# Substitutions in a minibinder against a WxL domain protein

The surface this binder covers is a long groove between β-strands of a WxL domain-containing protein from Actinomycetes. The strand edges offer backbone hydrogen bonds, hydrophobic side chains line the floor, and a loop at one end presents a phenylalanine. The binder, 80 residues long, lays its second strand along the groove and rests two helices against that loop.

Target sequence: MSLTGLTSDFTLTGVPGATASEPDAVAFTVETNNLAGYSVTVQAATATLVADTAGNTDSIPIGALRVSNSADVLTPVSNAATVLVHTQGTRSAEGGDDLTNDYSVAIPFVNSDTYSVTLNYIAATL

Starting binder sequence: STRIVLRRVKDKNGKWVEKPITLAQENPTVKLKVPVYPEPAIQLLEDKIKAGEKLTAQQRRFLARKKAELAELRKKEKQQ

Predicted structure:
């Protein structure tokens, strides 16, 4: 099994009170010949998007960040649990399945800054 | 990176067995850039108030902070 070509980072931009969106923000390829298929899950490394500037005490709750799930519904990302973003009961195509996830963030009223979080993408055989 | 782990799953007879699962993992970074100039956000909050919506505590603190900054700028302009 391989998980390849995954987007290393992406940026959302917006003002407080808006929702910033990026379709196909994360792209990746999964290849496996596992007869039972595979799944892809996402989990956040922290409970918040963390401010970059020293002295900025604002943070953004991780649930304001949403990812397209396996049903193409934007679902809050979580630190406490994974979000299923793809599942199939068959092996990948030869050369891999090319997949994408959409992201959005509801921007609360926080200081101007860059807020960041690391995600954990896991592809697993079923 | 790729690794193999054992996961407990139920077989066709309902018994728990350990199954080897192959995992592949990657760690992308998400960045949210909130601009240095929040004047559109002030207008958005004022519009919410006009519509009769309740502001959260965080929204009220932000608005108060930015109004205070504007008031200070106006004081400096008058001193010129």
């Amino acid at each position: 099994m391989s998980l390849t070509g995954l987007t290393s980072d992406f940026t959302l931009t917006g003002v407080p009170g808006a929702t910033a969106s990026e379709p196909d923000a994360v792209a990746f390829t999964v290849e496996t010949n596992n007869l039972a298929g595979y799944s892809v899950t996402v989990q956040a490394a922290t409970a918040t998007l963390v401010a970059d500037t020293a002295g900025n005490t604002d943070s953004i709750p991780i649930g304001a960040l949403r990812v397209s799930n396996s049903a193409d519904v934007l679902t809050p990302v979580s630190n406490a649990a994974t979000v299923l973003v793809h599942t199939q009961g068959t092996r990948s195509a030869e050369g891999g399945d090319d997949l994408t996830n959409d992201y959005s963030v509801a921007i609360p009223f926080v200081n101007s800054d860059t807020y960041s979080v690391t995600l954990n993408y896991i592809a697993a055989t079923l | 990176s790729t690794r193999i782990v054992l996961r407990r799953v139920k077989d066709k007879n309902g018994k728990w067995v350990e199954k080897p699962i192959t995992l592949a993992q990657e760690n992308p970074t998400v960045k949210l850039k909130v601009p240095v100039y929040p004047e559109p956000a002030i207008q958005l909050l004022e519009d919410k108030i006009k519509a009769g919506e309740k502001l959260t505590a965080q929204q009220r603190r932000f608005l108060a902070r930015k109004k205070a900054e504007l008031a200070e700028l106006r004081k400096k302009e008058k001193q010129q």

All structures and outcomes described here are computed predictions, plausible but not checked by experiment. Each variant is made from the best design so far and compared with it, and its substitutions are carried forward only where stated.

1. L32Y and A41W together put the variant far behind the starting design in the prediction. Binder Leu32, on the second strand, nestles among target Leu12, Val105 and Ile107, while Ala41, in the binder's first helix, touches target Pro16. The variant cannot be placed reliably on the target, so its contacts are unknown. The aromatic rings may be too bulky, though either could be responsible.

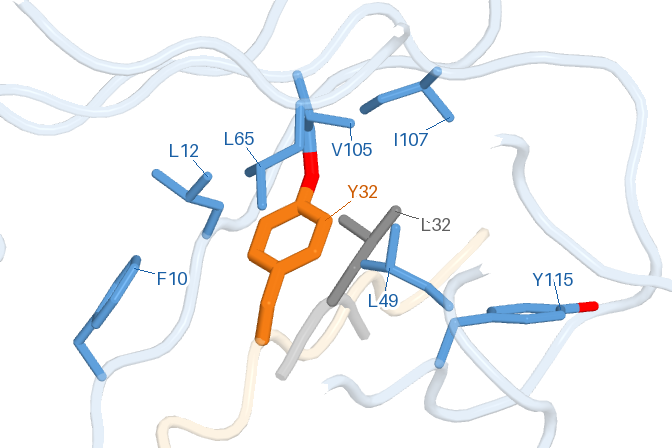
L32Y near target Leu12, Val105 and Ile107, with the old side chain in gray, the new one in orange and target residues in blue. These views use one predicted model apiece and draw its polar contacts as dashes; the discussion ignores those that don't recur across predictions.

2. With R7Y and K31M, computed binding goes down. Arg7, on the binder's first strand, only grazes target Thr125 and Leu126. Binder Lys31 pairs its backbone with target Phe10 and Leu12 and lies against Thr11 and Thr114. Both substitutions remove a positive charge, but the variant's position on the target is uncertain, leaving the decline unexplained.

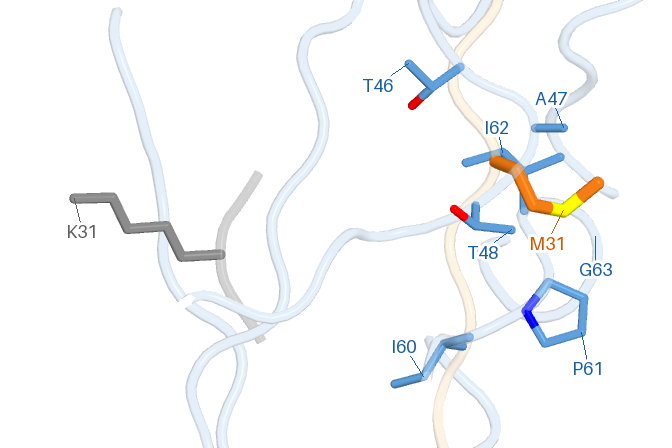
K31M, with the variant laid onto the earlier design's pose and target Thr46, Thr48, Ile60 and Ile62 among the residues drawn.

3. L23Y with P35V leaves predicted affinity about the same. Binder Tyr23 keeps the leucine's contact with target Ala124 and also reaches Ile122. Binder Pro35 leaned on target Val15, whereas valine, which has the backbone NH that proline lacks, makes backbone hydrogen bonds with target Leu12 and Gly14. The extra pairing brings no net benefit here.

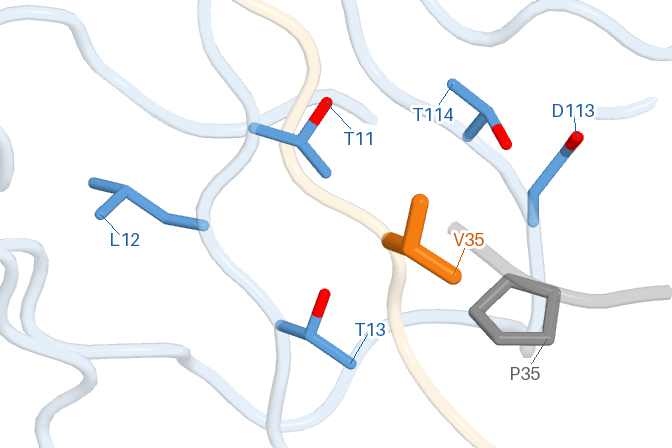
P35V near target Leu12, Thr13 and Asp113, with the old binder laid onto the new pose.

4. The variant carrying N27S and P28Y comes out level in the prediction. Binder Ser27 still hydrogen-bonds to target Asn120 but loses the asparagine's bond to the Leu119 backbone. Binder Tyr28 stays against target Tyr121 and trades the proline's side-chain contacts with Leu6 and Leu119 for one with Val26. These gains and losses may offset each other.

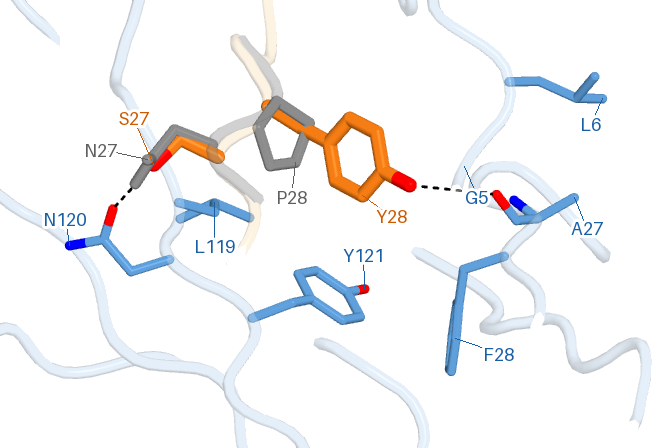
P28Y and N27S beside target Leu6, Leu119, Asn120 and Tyr121.

5. A41F and Q58Y, one in each helix, make no appreciable difference to computed binding. Binder Ala41 touched target Pro16, and binder Gln58 lay against target Phe109 while hydrogen-bonding to its backbone. Neither aromatic replacement keeps a consistent contact, which suggests that the original interactions contribute little.

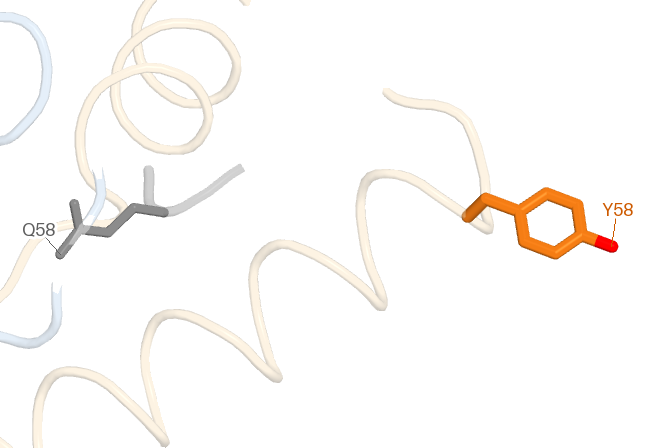
Q58Y, with the old binder laid onto the new pose and no target residue near enough to draw.

6. P28I and P40A yield a better predicted binder. Like the proline, binder Ile28 sits against target Leu6, Leu119 and Tyr121, while position 40, in the first helix, stays off the target. Elsewhere, binder Asn27, Leu32 and Val36 pick up contacts with target Thr118, Thr13 and Ser112, respectively. Isoleucine favors β-strands and may suit this hydrophobic site better, but its effect cannot be separated from that of P40A. Both are carried forward in the best design so far.

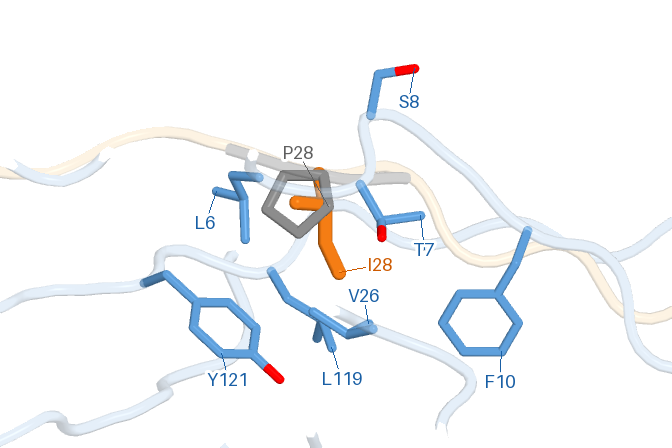
P28I among target Leu6, Phe10, Leu119 and Tyr121.

7. After D11N and E77Q, predicted affinity is essentially unchanged. Each swaps an acid for its neutral amide, in the binder's first strand and second helix respectively. Neither position engages the target before or after, so these charges probably matter little to the interface.

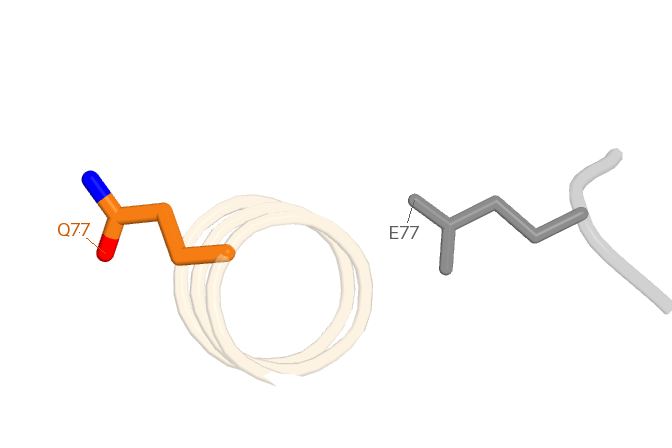
E77Q, with the old binder laid onto the new pose and no target residue within drawing range.

8. E26V combined with I28G makes the modelled interface deteriorate. Binder Val26 keeps the glutamate's contact with target Leu6 and adds Leu3, although a backbone hydrogen bond to target Asn120 disappears. Binder Gly28 still pairs with the backbone of target Leu119 but has no side chain to set against Leu6, Leu119 and Tyr121. An emptied hydrophobic site and a floppier strand are likely causes, though E26V may share the blame.

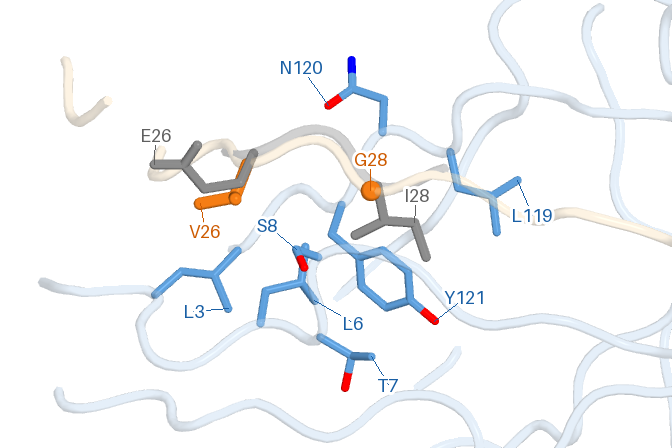
I28G and E26V alongside target Leu3, Leu6, Leu119 and Tyr121.

9. T29N and R65Y leave computed binding about where it was. Binder Asn29 preserves the threonine's backbone pairing with target Ser8 and Phe10 and adds a hydrogen bond to Thr118. In the second helix, binder Tyr65 gives up the arginine's contact with target Phe109. A new polar bond often gains little, because its partners could otherwise bond to water.

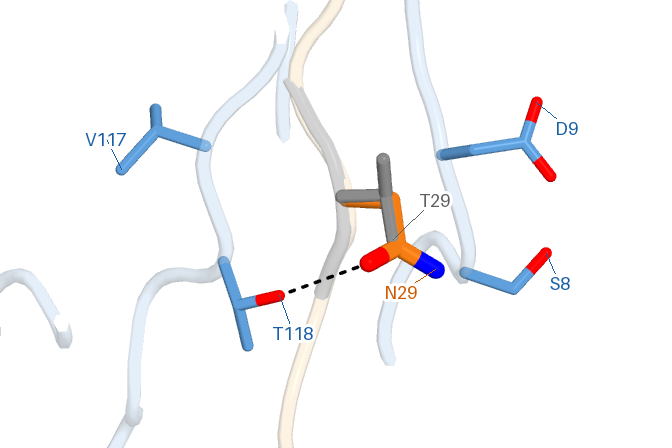
T29N near target Ser8, Asp9, Val117 and Thr118.

10. With P35I and P38I, predicted affinity increases greatly. Binder Pro35, at the end of the second strand, only brushed the target, whereas Ile35 makes a backbone hydrogen bond with target Gly14. Position 38 has no lasting contact in either form. Nearby, binder Val34 exchanges target Ser112 for Ile107, and binder Val36 gains target Pro16 and Asn111, while contacts with target Met1 and Thr13 lapse elsewhere. Removing the prolines may let this segment settle more closely. The Gly14 bond alone is an unlikely explanation, since valine also made it in variant 3 without a net gain. Both substitutions join the best design so far.

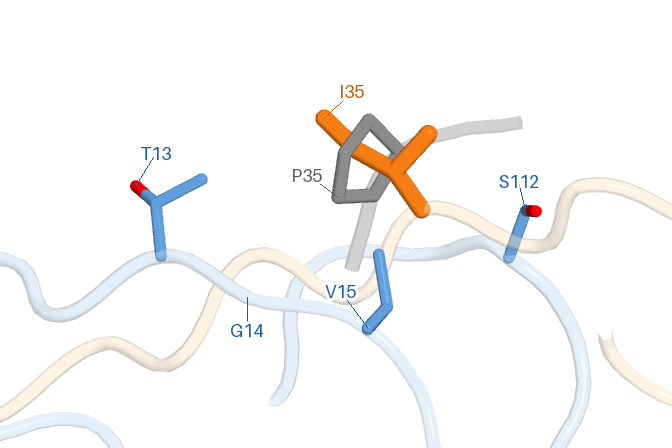
P35I next to target Thr13, Gly14, Val15 and Ser112.

11. E26Q and V34F produce a much poorer predicted binder. Binder Gln26 retains the glutamate's contacts and adds a hydrogen bond to the backbone of target Leu3. Binder Phe34 meets the same target residues as the valine: Pro16, Ile107, Val110 and Tyr115. However, binder Gln25 loses its hydrogen bond to target Asn120, and binder Lys33 and Val36 lose packing against target Thr13 and Ser112. The ring may crowd a valine-sized site and displace the strand, although the contacts do not establish this and V34F is not tested alone.

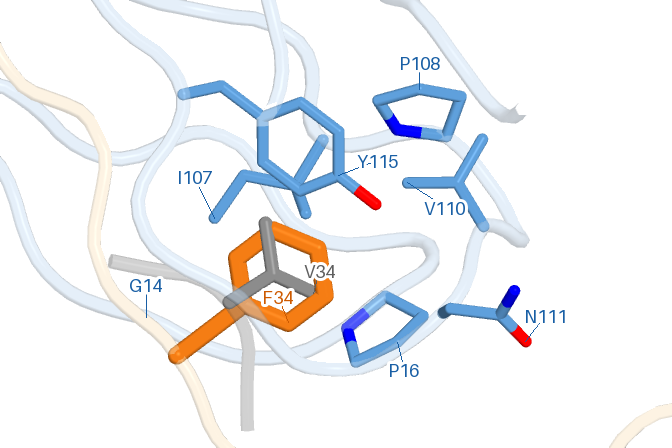
V34F amid target Pro16, Ile107, Val110 and Tyr115.

12. The pair L23F and I28L comes out neither ahead nor behind in the prediction. Binder Phe23 rests on target Ala124, as the leucine did. Binder Leu28 keeps the isoleucine's partners and also reaches target Ser8, Phe10 and Val26. Either aliphatic side chain seems to fill this site adequately, and touching more residues need not mean a better fit.

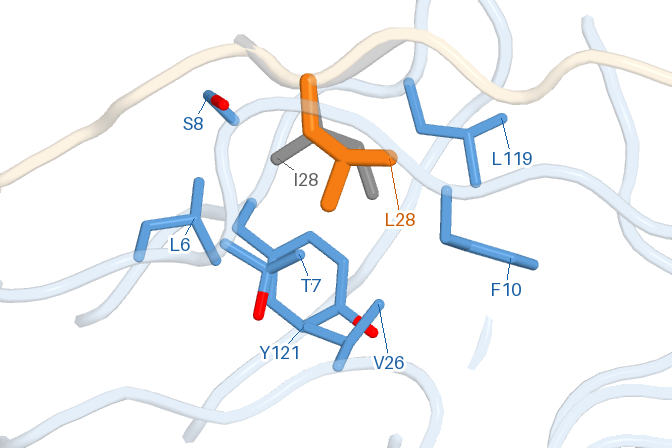
I28L with target Leu6, Phe10, Val26, Leu119 and Tyr121.

13. When L32A and L45M are introduced, predicted affinity decreases. Binder Leu32 reached into a cluster formed by target Leu12, Ile60, Val105 and Ile107, but alanine retains only the backbone pairing with target Tyr115. In the first helix, binder Met45 touches target Phe109 just as the leucine did. Lost hydrophobic burial at position 32 is therefore the likelier cause.

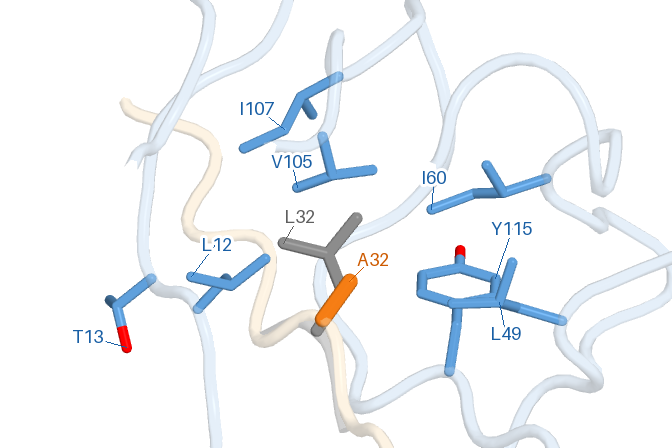
L32A facing target Leu12, Ile60, Val105 and Ile107.

14. L23M and T29I have little effect on computed binding. Binder Met23 only skims target Ala124, where the leucine made firmer contact, and binder Ile29 maintains the backbone bonds to target Ser8 and Phe10. Together with earlier variants, this suggests that position 23 is tolerant and that position 29 works mainly through its backbone.

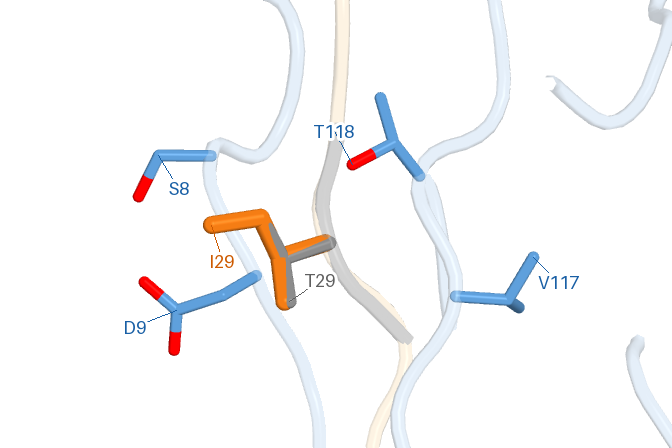
T29I beside target Ser8, Asp9, Val117 and Thr118.

15. With T22L and K67R, the modelled interface is about as good as before. Binder Leu22 keeps the threonine's contact with target Met1 and its backbone bonds to Thr125, and now also leans on the latter. Binder position 67, in the second helix, remains clear of the target. Binder Glu26 loses its backbone bond to target Asn120, with no evident net cost.

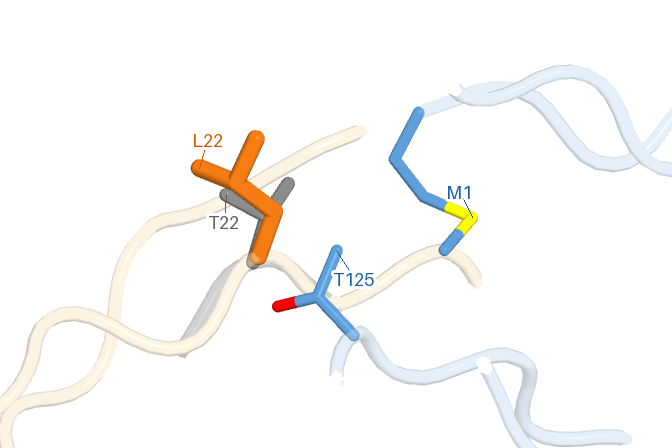
T22L by target Met1 and Thr125.

16. T29V plus L32Y comes out behind in the prediction. Binder Val29 pairs with target Ser8 and Phe10 as the threonine did. Binder Tyr32 still touches target Leu12, Ile60 and Val105, but leaves Ile107 for Leu49 and Leu65. Binder Gln25 and Glu26 also lose hydrogen bonds to target Asn120. Since position 29 tolerates other substitutions and L32Y also appears in variant 1, tyrosine is the probable cause, perhaps because it forces a bulky ring and a hydroxyl into a nonpolar pocket.

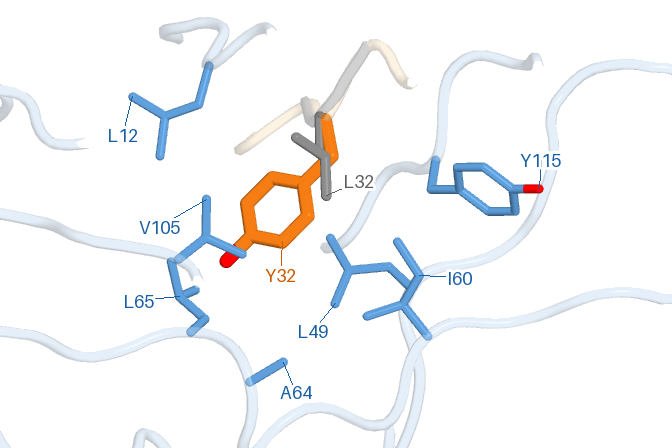
L32Y among target Leu12, Leu49, Ile60, Leu65 and Val105.

17. Predicted affinity holds roughly steady with S1N and Q25E. The binder's first residue stays away from the target. Binder Glu25, similar in shape to glutamine, keeps both the hydrogen bond to target Asn120 and the contact with Ile122, so this site appears to accept a negative charge.

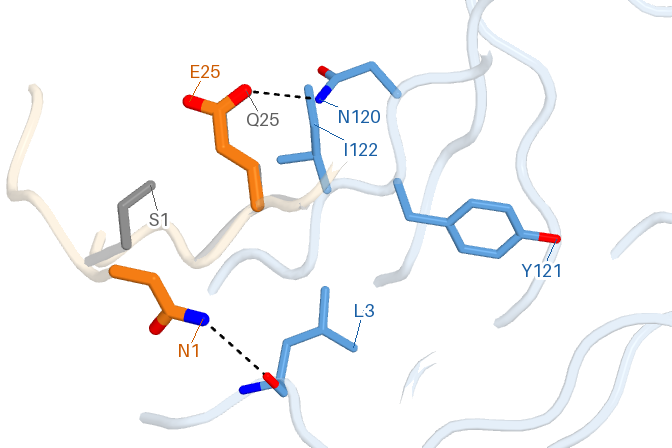
Q25E and S1N, shown with target Leu3, Asn120, Tyr121 and Ile122.

The best design overall is variant 10, which carries P28I, P35I, P38I and P40A. It is a far better predicted binder than the starting design, and its interface is modelled with confidence.

Final binder sequence: STRIVLRRVKDKNGKWVEKPITLAQENITVKLKVIVYIEAAIQLLEDKIKAGEKLTAQQRRFLARKKAELAELRKKEKQQ

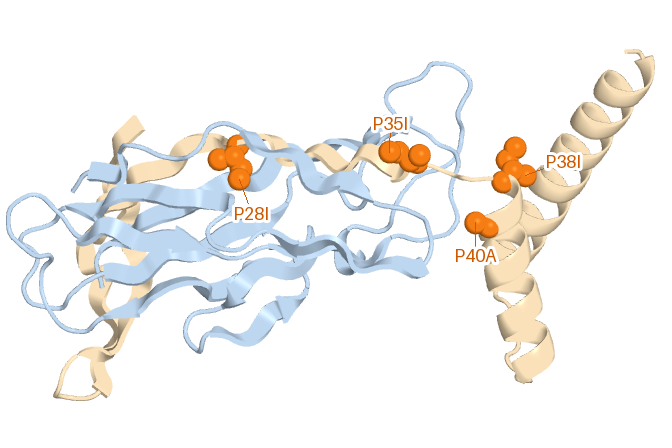
The whole final complex, with the target in pale blue, the binder in pale orange and the side chains that differ from the start as orange spheres.

Against this target, the predictions favor a long binder strand, from Thr22 to Ile35, whose backbone pairs with the target's C-terminal strand and, from position 29 onward, also with target residues Ser8 to Gly14. Both gains come with replacing prolines in and just beyond this strand, although no single substitution is isolated and proline removal does not always help.

Alternating binder side chains appear to anchor the strand. The predictions favor isoleucine or leucine at 28 and leucine at 32, with valine at 34. Binder Val30, never varied, sits between them against target Phe10, Leu65 and Leu119. Beyond the groove, binder Leu44, Leu45, Gln59 and Phe62 gather around target Phe109. Binder positions 22, 23, 25, 27 and 29 accept the alternatives tried without a net change.

Computed binding goes down in variants that strip the side chain back at 28 or 32, place an aromatic ring at 32 or 34, or replace binder Arg7 and Lys31 together. The modelled groove is best served by continuous backbone pairing and medium-sized aliphatic side chains that fill its pockets without crowding them.